The starting design was a 63-residue minibinder that laid two helices, a short strand and an acidic tail against 4-diphosphocytidyl-2-C-methyl-D-erythritol kinase from Eubacteriales.

Target sequence: MNSIILKGRAKINLTLDVVGKRENGYHDLQMIMQTINLYDTIFIRKAKTPGIRLTANFSWLPTNEKNIAYRAAQLFFEEAGIEEYGVSIEITKRIPVAAGLAGGSTDAAATLVGLNRLYETFYKREKLMEMGLKLGADVPFCIARGTMLAEGIGEVLTPLKPVPSMHVVLVKPPISVSTASVYKGLDINNIKLHPDTPKMIQAIEAQSPYEIATHMANVLEEVTIPMHPIIGAIRRELVQHGAMGAMMSGSGSAVFGLFDSKEKANKAAQYFKIERSIREVYVTTTYSPIEKKKDKNGVKYGIKRRGVKGC

Starting sequence: MSDDDDDDDEARRAALRKKLEELRKKMQNVTDDEEREEVFAQMVRVLVKLAGPDVIIYDDDDF

In silico complex, binder last:
């Protein structure tokens, strides 16, 4: 095996709550994270030239240790004890950067998974998630994927029933939001609206798209929206244009709406592209991985997949 | 025309690399799932031709 092609999928938050603050300044979270079908493509190949070469389709993306995917490769080879290697990592970036969609973390996750397969190190998913945590709090989720309750700093993951397939309109306004500044601005003792996490879990168990969409809440909106009122406007306009519900993802700046039909989603996306002149508008769907079942002897057996693999 | 000529193989590989760069640029402007999957499938076909039989197309369901 000399090369591998992977997808690094984005995430959204269905709920985001901050339930405490640690002495080290980190926040204790309780959130529901959902994988979506917007993705980056990661192509990894063994190369004769020693070391890690990372390239991307945007010249402003770092190609060194400043890129989390580069650090993921470094960490992988250190953990595996592989000292003689040459690897080329080519990222076709599509997930908006610094937008609350885990675009960097998912590239790191795909890099770890891809190298594990390419170098036949046979690390279990739990080990890859442990390695991922050293890179970023969202990397373990980007390895696990699906519908997850995330606690701690985002690393304590509990699988939930997969959400029903829903259409997602993602709107990224042309603003920059610092995650660190948003958390610094949060007054934990004066949060006005907390998610009702138990009711959201009940909505997911009931497989009700409408109840899921209407129980979304993100405490970070109380910081980001006053700083950038366009985020609040986009959230309202998504609902006005047919979303069952809308919310900011993470600390922003991406805002998404959940829709029960592709036609409604496409109409809403067209509104933002034309009437709001927003360039970064995406129509996608929720993604749920197919869970493999084990037999009595601990041997996994595959569930039949849909779609066409290359070659 | 020579099937095993090194110049012919390098020309073929250069054309494939150019096609790959065109697809990477096209991917930048894709905004829906169906078009994204079509561009991805085209990129996979080009990468398989460039990388040869040792290419793994990783299935996300096996993550």
């Amino acid at each position: 095996m000399n090369s591998i092609i992977l997808k690094g999928r984005a995430k959204i938050n269905l709920t985001l709550d901050v339930v405490g603050k640690r002495e080290n300044g980190y926040h204790d979270l309780q959130m529901i994270m959902q994988t979506i079908n917007l993705y980056d493509t990661i192509f990894i190949r063994k190369a004769k030239t020693p070391g890690i070469r990372l390239t991307a389709n945007f010249s402003w993306l770092p190609t060194n240790e400043k890129n989390i995917a580069y650090r993921a490769a470094q960490l992988f080879f250190e953990e595996a004890g592989i000292e003689e290697y040459g690897v080329s990592i080519e990222i076709t970036k599509r997930i908006p950067v610094a937008a609350g969609l885990a675009g960097g973390s998912t590239d790191a996750a795909a890099t770890l998974v891809g190298l594990n397969r390419l170098y036949e190190t046979f690390y279990k998913r739990e080990k890859l998630m442990e390695m991922g945590l050293k890179l970023g709090a969202d990397v373990p989720f980007c390895i696990a994927r699906g519908t997850m309750l995330a606690e701690g700093i985002g690393e304590v993951l509990t699988p939930l029933k997969p959400v029903p397939s829903m259409h997602v309109v993602l709107v990224k306004p042309p603003i920059s939001v610092s995650t660190a500044s948003v958390y610094k601005g949060l007054d934990i003792n004066n949060i006005k609206l907390h998610p009702d996490t138990p009711k959201m879990i009940q909505a997911i168990e009931a497989q009700s798209p409408y109840e899921i969409a209407t129980h979304m809440a993100n405490v970070l909106e109380e910081v980001t929206i006053p700083m950038h009122p366009i985020i609040g406007a986009i959230r309202r306009e998504l609902v006005q244009h047919g979303a069952m519900g809308a919310m900011m993802s993470g600390s922003g700046s991406a805002v998404f709406g959940l829709f029960d039909s592709k036609e409604k989603a496409n109409k809403a996306a067209q509104y933002f592209k034309i009437e709001r002149s927003i360039r970064e508008v995406y129509v996608t769907t929720t993604y749920s991985p197919i869970e493999k079942k084990k037999d009595k002897n601990g041997v996994k057996y595959g569930i039949k997949r849909r779609g066409v693999k290359g070659c | 025309m020579s099937d095993d000529d090194d110049d012919d193989d390098e020309a073929r590989r250069a054309a494939l690399r150019k096609k790959l760069e065109e697809l990477r640029k096209k991917m930048q402007n894709v905004t829906d799932d169906e078009e994204r999957e079509e561009v991805f499938a085209q990129m996979v076909r080009v990468l398989v031709k460039l990388a040869g039989p040792d290419v793994i197309i990783y299935d996300d369901d096996d993550f």

The binder's first helix placed Arg24 against target Glu90, Ile91 and Thr92. Its second ran from target Thr284 past Tyr39 to Ile5, and its strand paired with the target backbone at Ser3 and Ile5. All structures and outcomes were computed predictions, with nothing measured in a laboratory.

The first mutant, T31I+E37Q+L47S+F63K, was predicted to bind far less strongly than the start, which remained the working design. No reliable pose emerged. The edits removed a salt bridge to target Lys7 and put polar groups where binder Leu47 and Phe63 had met hydrophobic surfaces, but their effects could not be separated.

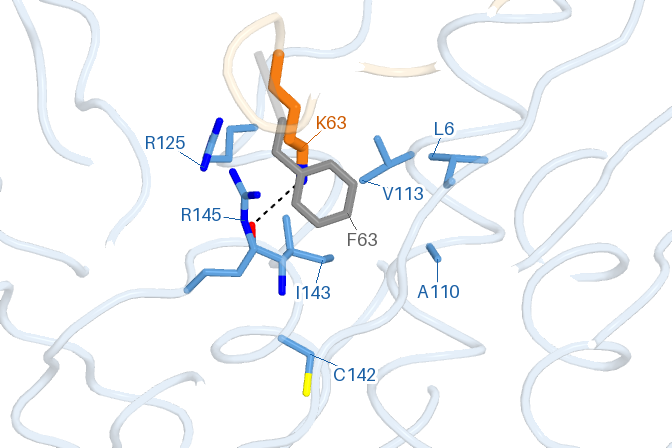
F63K is shown near target Ala110, Val113 and Ile143, with the old side chain gray, the new one orange and target residues blue. The close-ups each come from a single predicted structure, whose polar contacts are dashed; the description keeps to bonds found in a majority of the models.

Following R24K+F40I+D54W+I56A, the binder was expected to hold far less tightly, and the mutant was dropped. It could not be placed with confidence. Binder Phe40 had covered target Ile5, Lys7 and Tyr39, and binder Ile56 had rested against target Met1 and Ile4, so shrinking both plausibly cost packing.

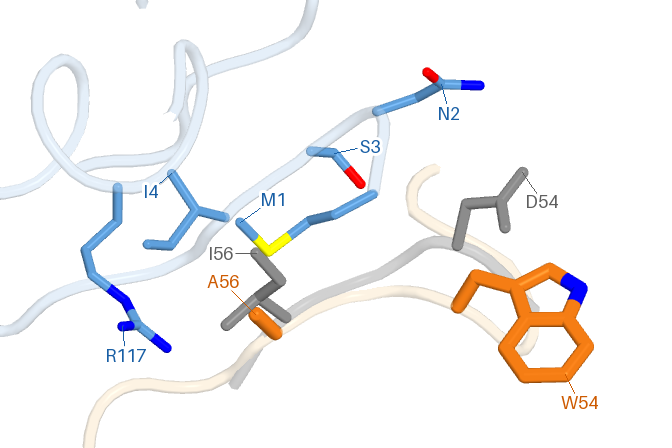
I56A and D54W are shown beside target Met1, Asn2, Ser3 and Ile4.

The modeled complex suggested that M27L+T31K+Y58T+D61E loosened binding, and it was set aside. Binder Thr58 kept the backbone pairing but, unlike tyrosine, did not reach target Val113 and Arg117. Binder Lys31 lost threonine's hydrogen bonds to target Lys273 and Val283. Either loss may have contributed, and the pose also shifted.

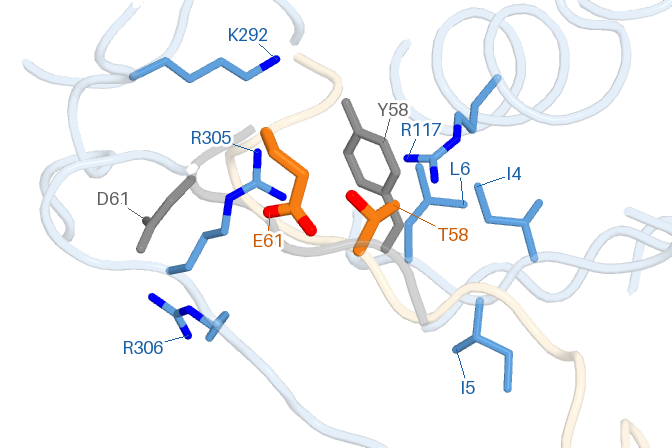
Y58T and D61E are shown with target Ile4, Leu6, Arg117 and Lys292.

R24K+E37D+V44Q+I57A pushed predicted binding downward and was not kept. Binder Lys24 and Asp37 retained their salt bridges but lost other contacts, while Gln44 and Ala57 offered little to target Ile5. Poorer cover of that hydrophobic side chain was one possible cause.

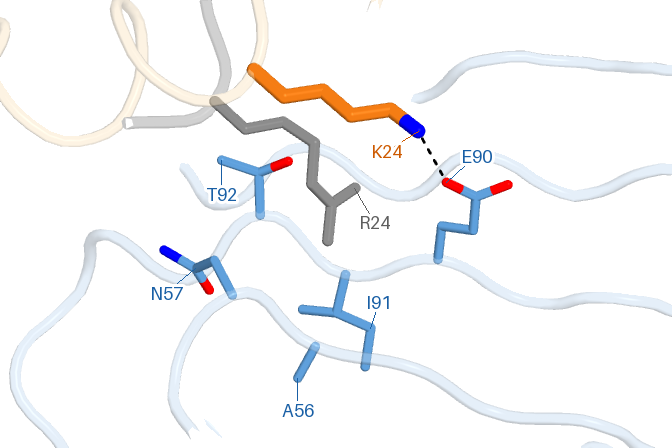
R24K is shown near target Glu90, Ile91 and Thr92.

The mutant with R24K alone was predicted to bind about as strongly as the working design, which kept arginine. Lysine preserved the salt bridge to target Glu90 while giving up hydrogen bonds to Ile91 and Thr92. Those bonds seemed dispensable, and R24K alone could not explain the earlier losses.

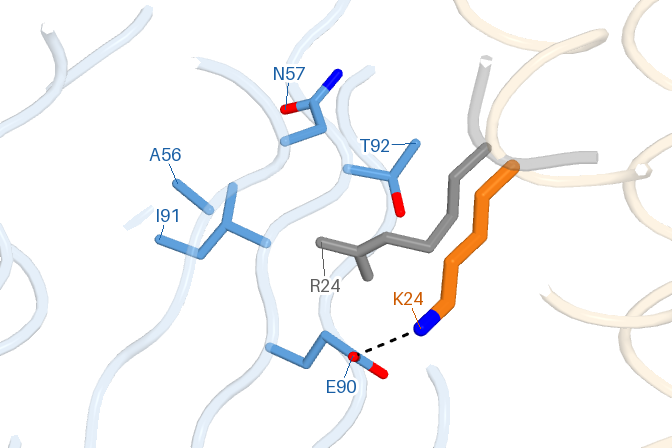
The single edit R24K is shown with target Asn57, Glu90 and Thr92.

Following F63N, the binder was expected to hold more tightly, and this became the working design. Phenylalanine had lain against target Ala110, Val113, Ile143 and Arg145, whereas asparagine only grazed target Lys292. Binder Arg24 gained contact with target Asn57, but the contacts did not readily explain the improvement.

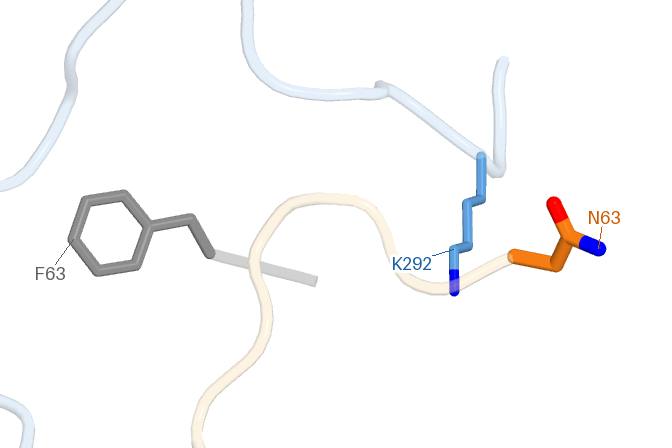
F63N is shown near target Lys292, with the old binder laid onto the new pose.

Modeling suggested that D60W tightened binding further, and it was carried forward. Aspartate had formed salt bridges with target Arg9 and Arg145. Tryptophan instead settled against target Leu6, Ala110, Val113 and Arg145 and hydrogen-bonded to the Ile143 backbone, occupying much of the patch that binder Phe63 had vacated. Binder Asp59 took over both salt bridges, so the design apparently gained hydrophobic burial without sacrificing charge pairing.

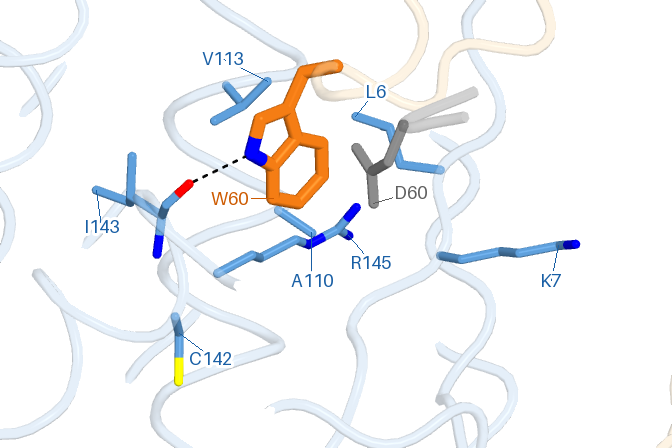
D60W is shown among target Leu6, Ala110, Val113, Ile143 and Arg145, with the old binder superimposed.

D33M lowered computed affinity and was discarded. Aspartate had hydrogen-bonded to target Thr284 and Thr285, which methionine's side chain could not replicate. It lay instead against target Ala269, Lys273 and Val281, and the pose moved, taking binder Arg24 off target Thr92. A small polar residue here probably helped hold the helices in place.

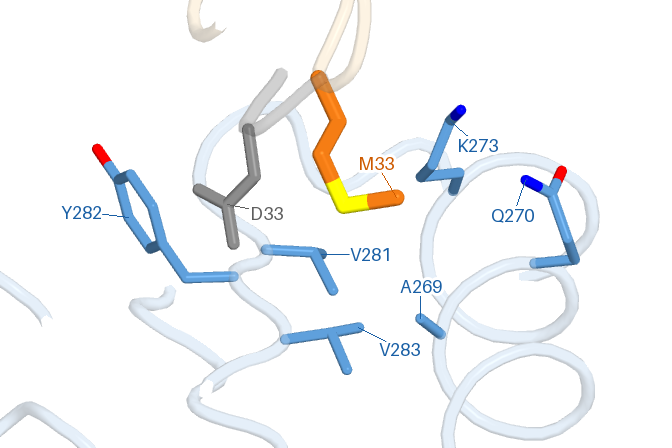
D33M is shown near target Ala269, Lys273 and Val281, with the old binder superimposed.

The M27S+E37D mutant was predicted to bind far less strongly and was also discarded. Serine lost methionine's packing against target Thr92 and the backbone hydrogen bond to target Arg94. In a shifted pose, binder Asp37 paired with that arginine instead of target Lys7. Either shortened side chain could have prompted the rearrangement.

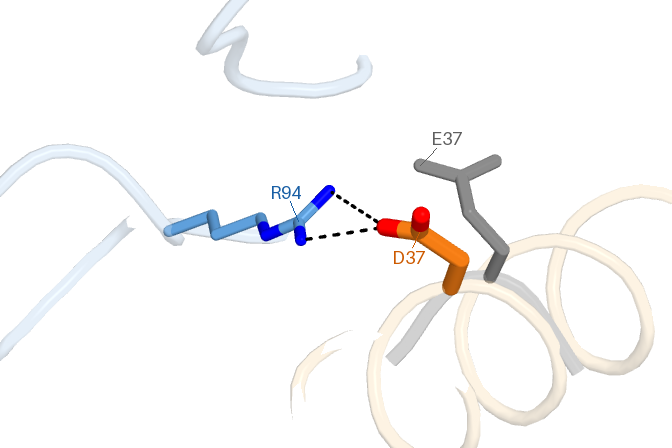
E37D is shown with target Arg94, with the old binder superimposed.

Following V55L+D61G, tighter binding was expected, and both edits entered the working design. Valine had touched only target Ile5, while the larger leucine also reached Ser3, Ile4 and Phe43. Glycine surrendered aspartate's salt bridges to target Arg125 and Arg145. Broader packing or a more flexible tail may have outweighed that loss.

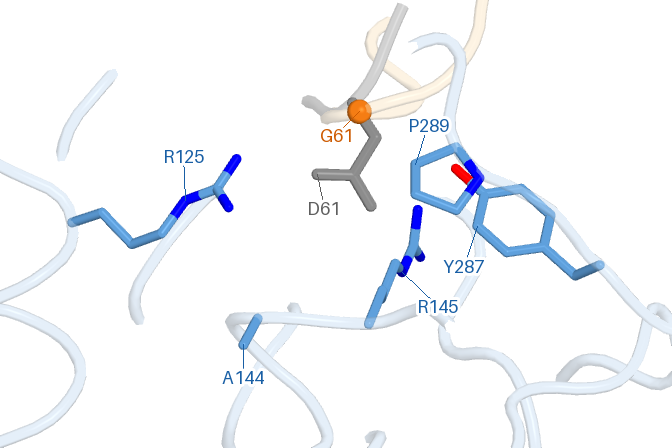
D61G is shown near target Arg125, Arg145, Tyr287 and Pro289.

The modeled complex indicated that Q28V+D33S+R36A+M43Y strengthened binding, and all four were retained. Where methionine had made little contact, binder Tyr43 met target Ile5 and hydrogen-bonded to Glu90, a mixed surface suited to a ring bearing a hydroxyl. Binder Ser33 kept a hydrogen bond to target Thr284 and added one to the Asn37 backbone, consistent with a preference for small polar residues. Binder Val28 and Ala36 made fewer contacts than their predecessors. No single edit could be credited.

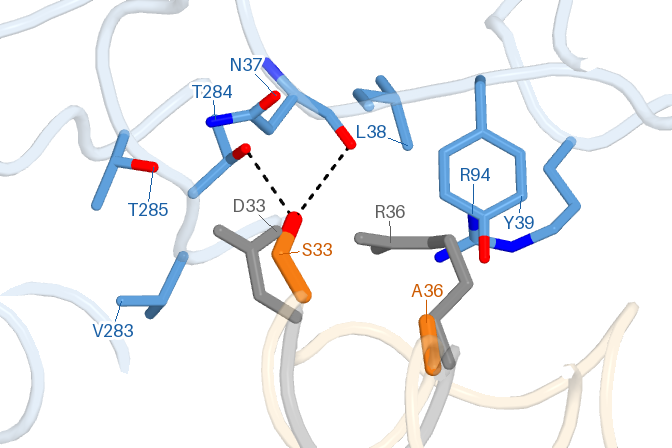
D33S and R36A are shown with target Asn37, Tyr39, Val283 and Thr284.

E37D alone left predicted binding essentially unmoved, so glutamate stayed. Aspartate kept the salt bridge to target Lys7 and the hydrogen bond to Tyr39, losing only packing against that ring. This cast suspicion on M27S, or the combination, in the earlier double mutant, although the background had since changed.

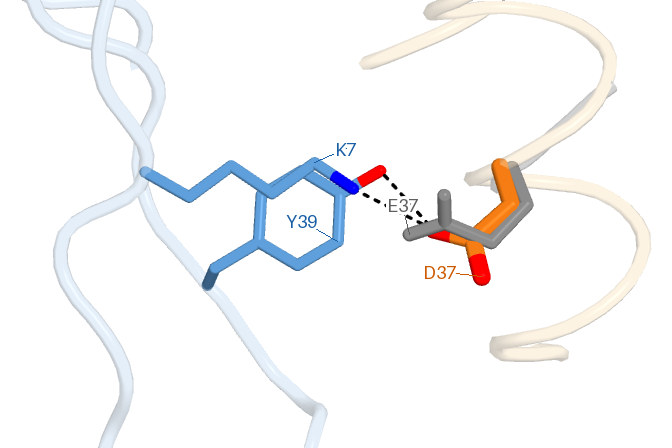
E37D is shown beside target Lys7 and Tyr39.

The D62K mutant was predicted to bind about as strongly as the working design and was not adopted. Reversing the charge broke a salt bridge to target Arg125 and brought lysine close to the like-charged target Arg9. New contacts with target Tyr287 and Ile290 may have compensated.

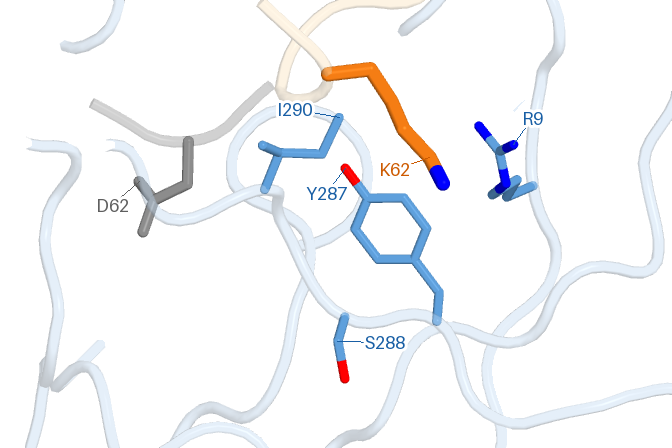
D62K is shown near target Arg9, Tyr287 and Ile290, with the old binder superimposed.

Following E34D+F40E+Y43W+L55A, far weaker binding was expected, and the mutant was dropped. The pose shifted, with binder Glu40 and Trp43 both leaving target Ile5 for Arg94. Binder Ala55 lost leucine's packing, and Asp34 lost the salt bridge to target Lys262. Stripping hydrophobic cover from the target's first strand was a likely cause, though no edit was isolated.

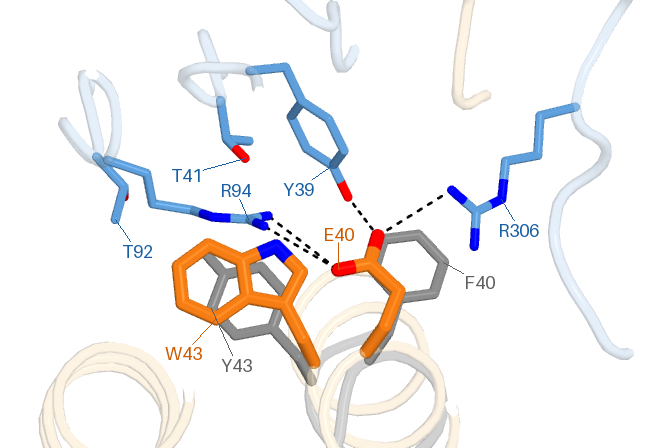
F40E and Y43W are shown near target Tyr39, Thr92 and Arg94, with the old binder superimposed.

Modeling suggested that M27L+A51D made little difference to binding, and the working design stood. Leucine kept the backbone hydrogen bond to target Arg94 and added packing there. Where alanine had only brushed target Ser3, aspartate hydrogen-bonded to it and paired with target Arg45. Lost packing on target Tyr39 and Phe43 may have offset these gains.

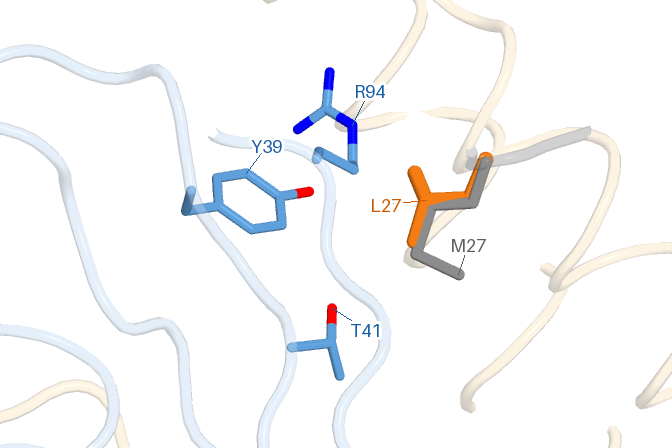
M27L is shown with target Tyr39, Thr41 and Arg94.

The best design overall carried Q28V+D33S+R36A+M43Y+V55L+D60W+D61G+F63N. Its interface was confidently modeled, and it was predicted to bind far more strongly than the start.

Final sequence: MSDDDDDDDEARRAALRKKLEELRKKMVNVTDSEEAEEVFAQYVRVLVKLAGPDLIIYDWGDN

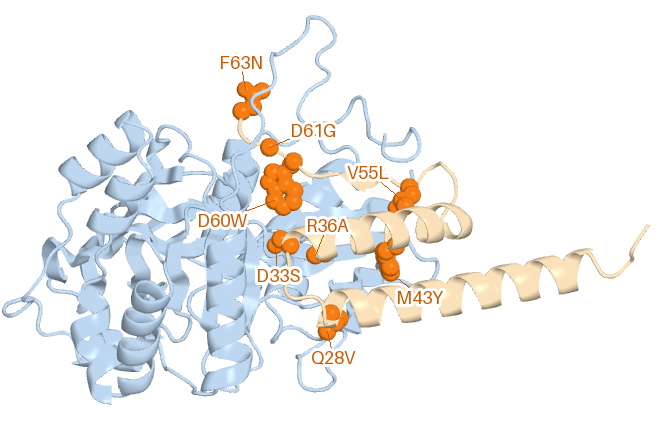
The final complex is shown with the target pale blue, the binder pale orange and side chains that differ from the start as orange spheres.

Taken together, the predictions favored a binder that paired with the target's first strand through Ile56 and Tyr58 and covered it with hydrophobic or aromatic side chains at positions 40, 43, 44 and 55, although this evidence came from combined edits. Single edits supported tryptophan at binder position 60, facing target Ala110 and Val113, asparagine over phenylalanine at binder position 63, and a small hydrogen-bonding residue at 33. The favored binder also kept a positive residue at 24, a sizeable nonpolar one at 27, and acids at 37 and 59 facing target Lys7, Arg9 and Arg145. The predictions argued against methionine at binder position 33 and against combinations that shrank the hydrophobic residues around the paired strands or made them polar, while an extra salt bridge did not guarantee a gain.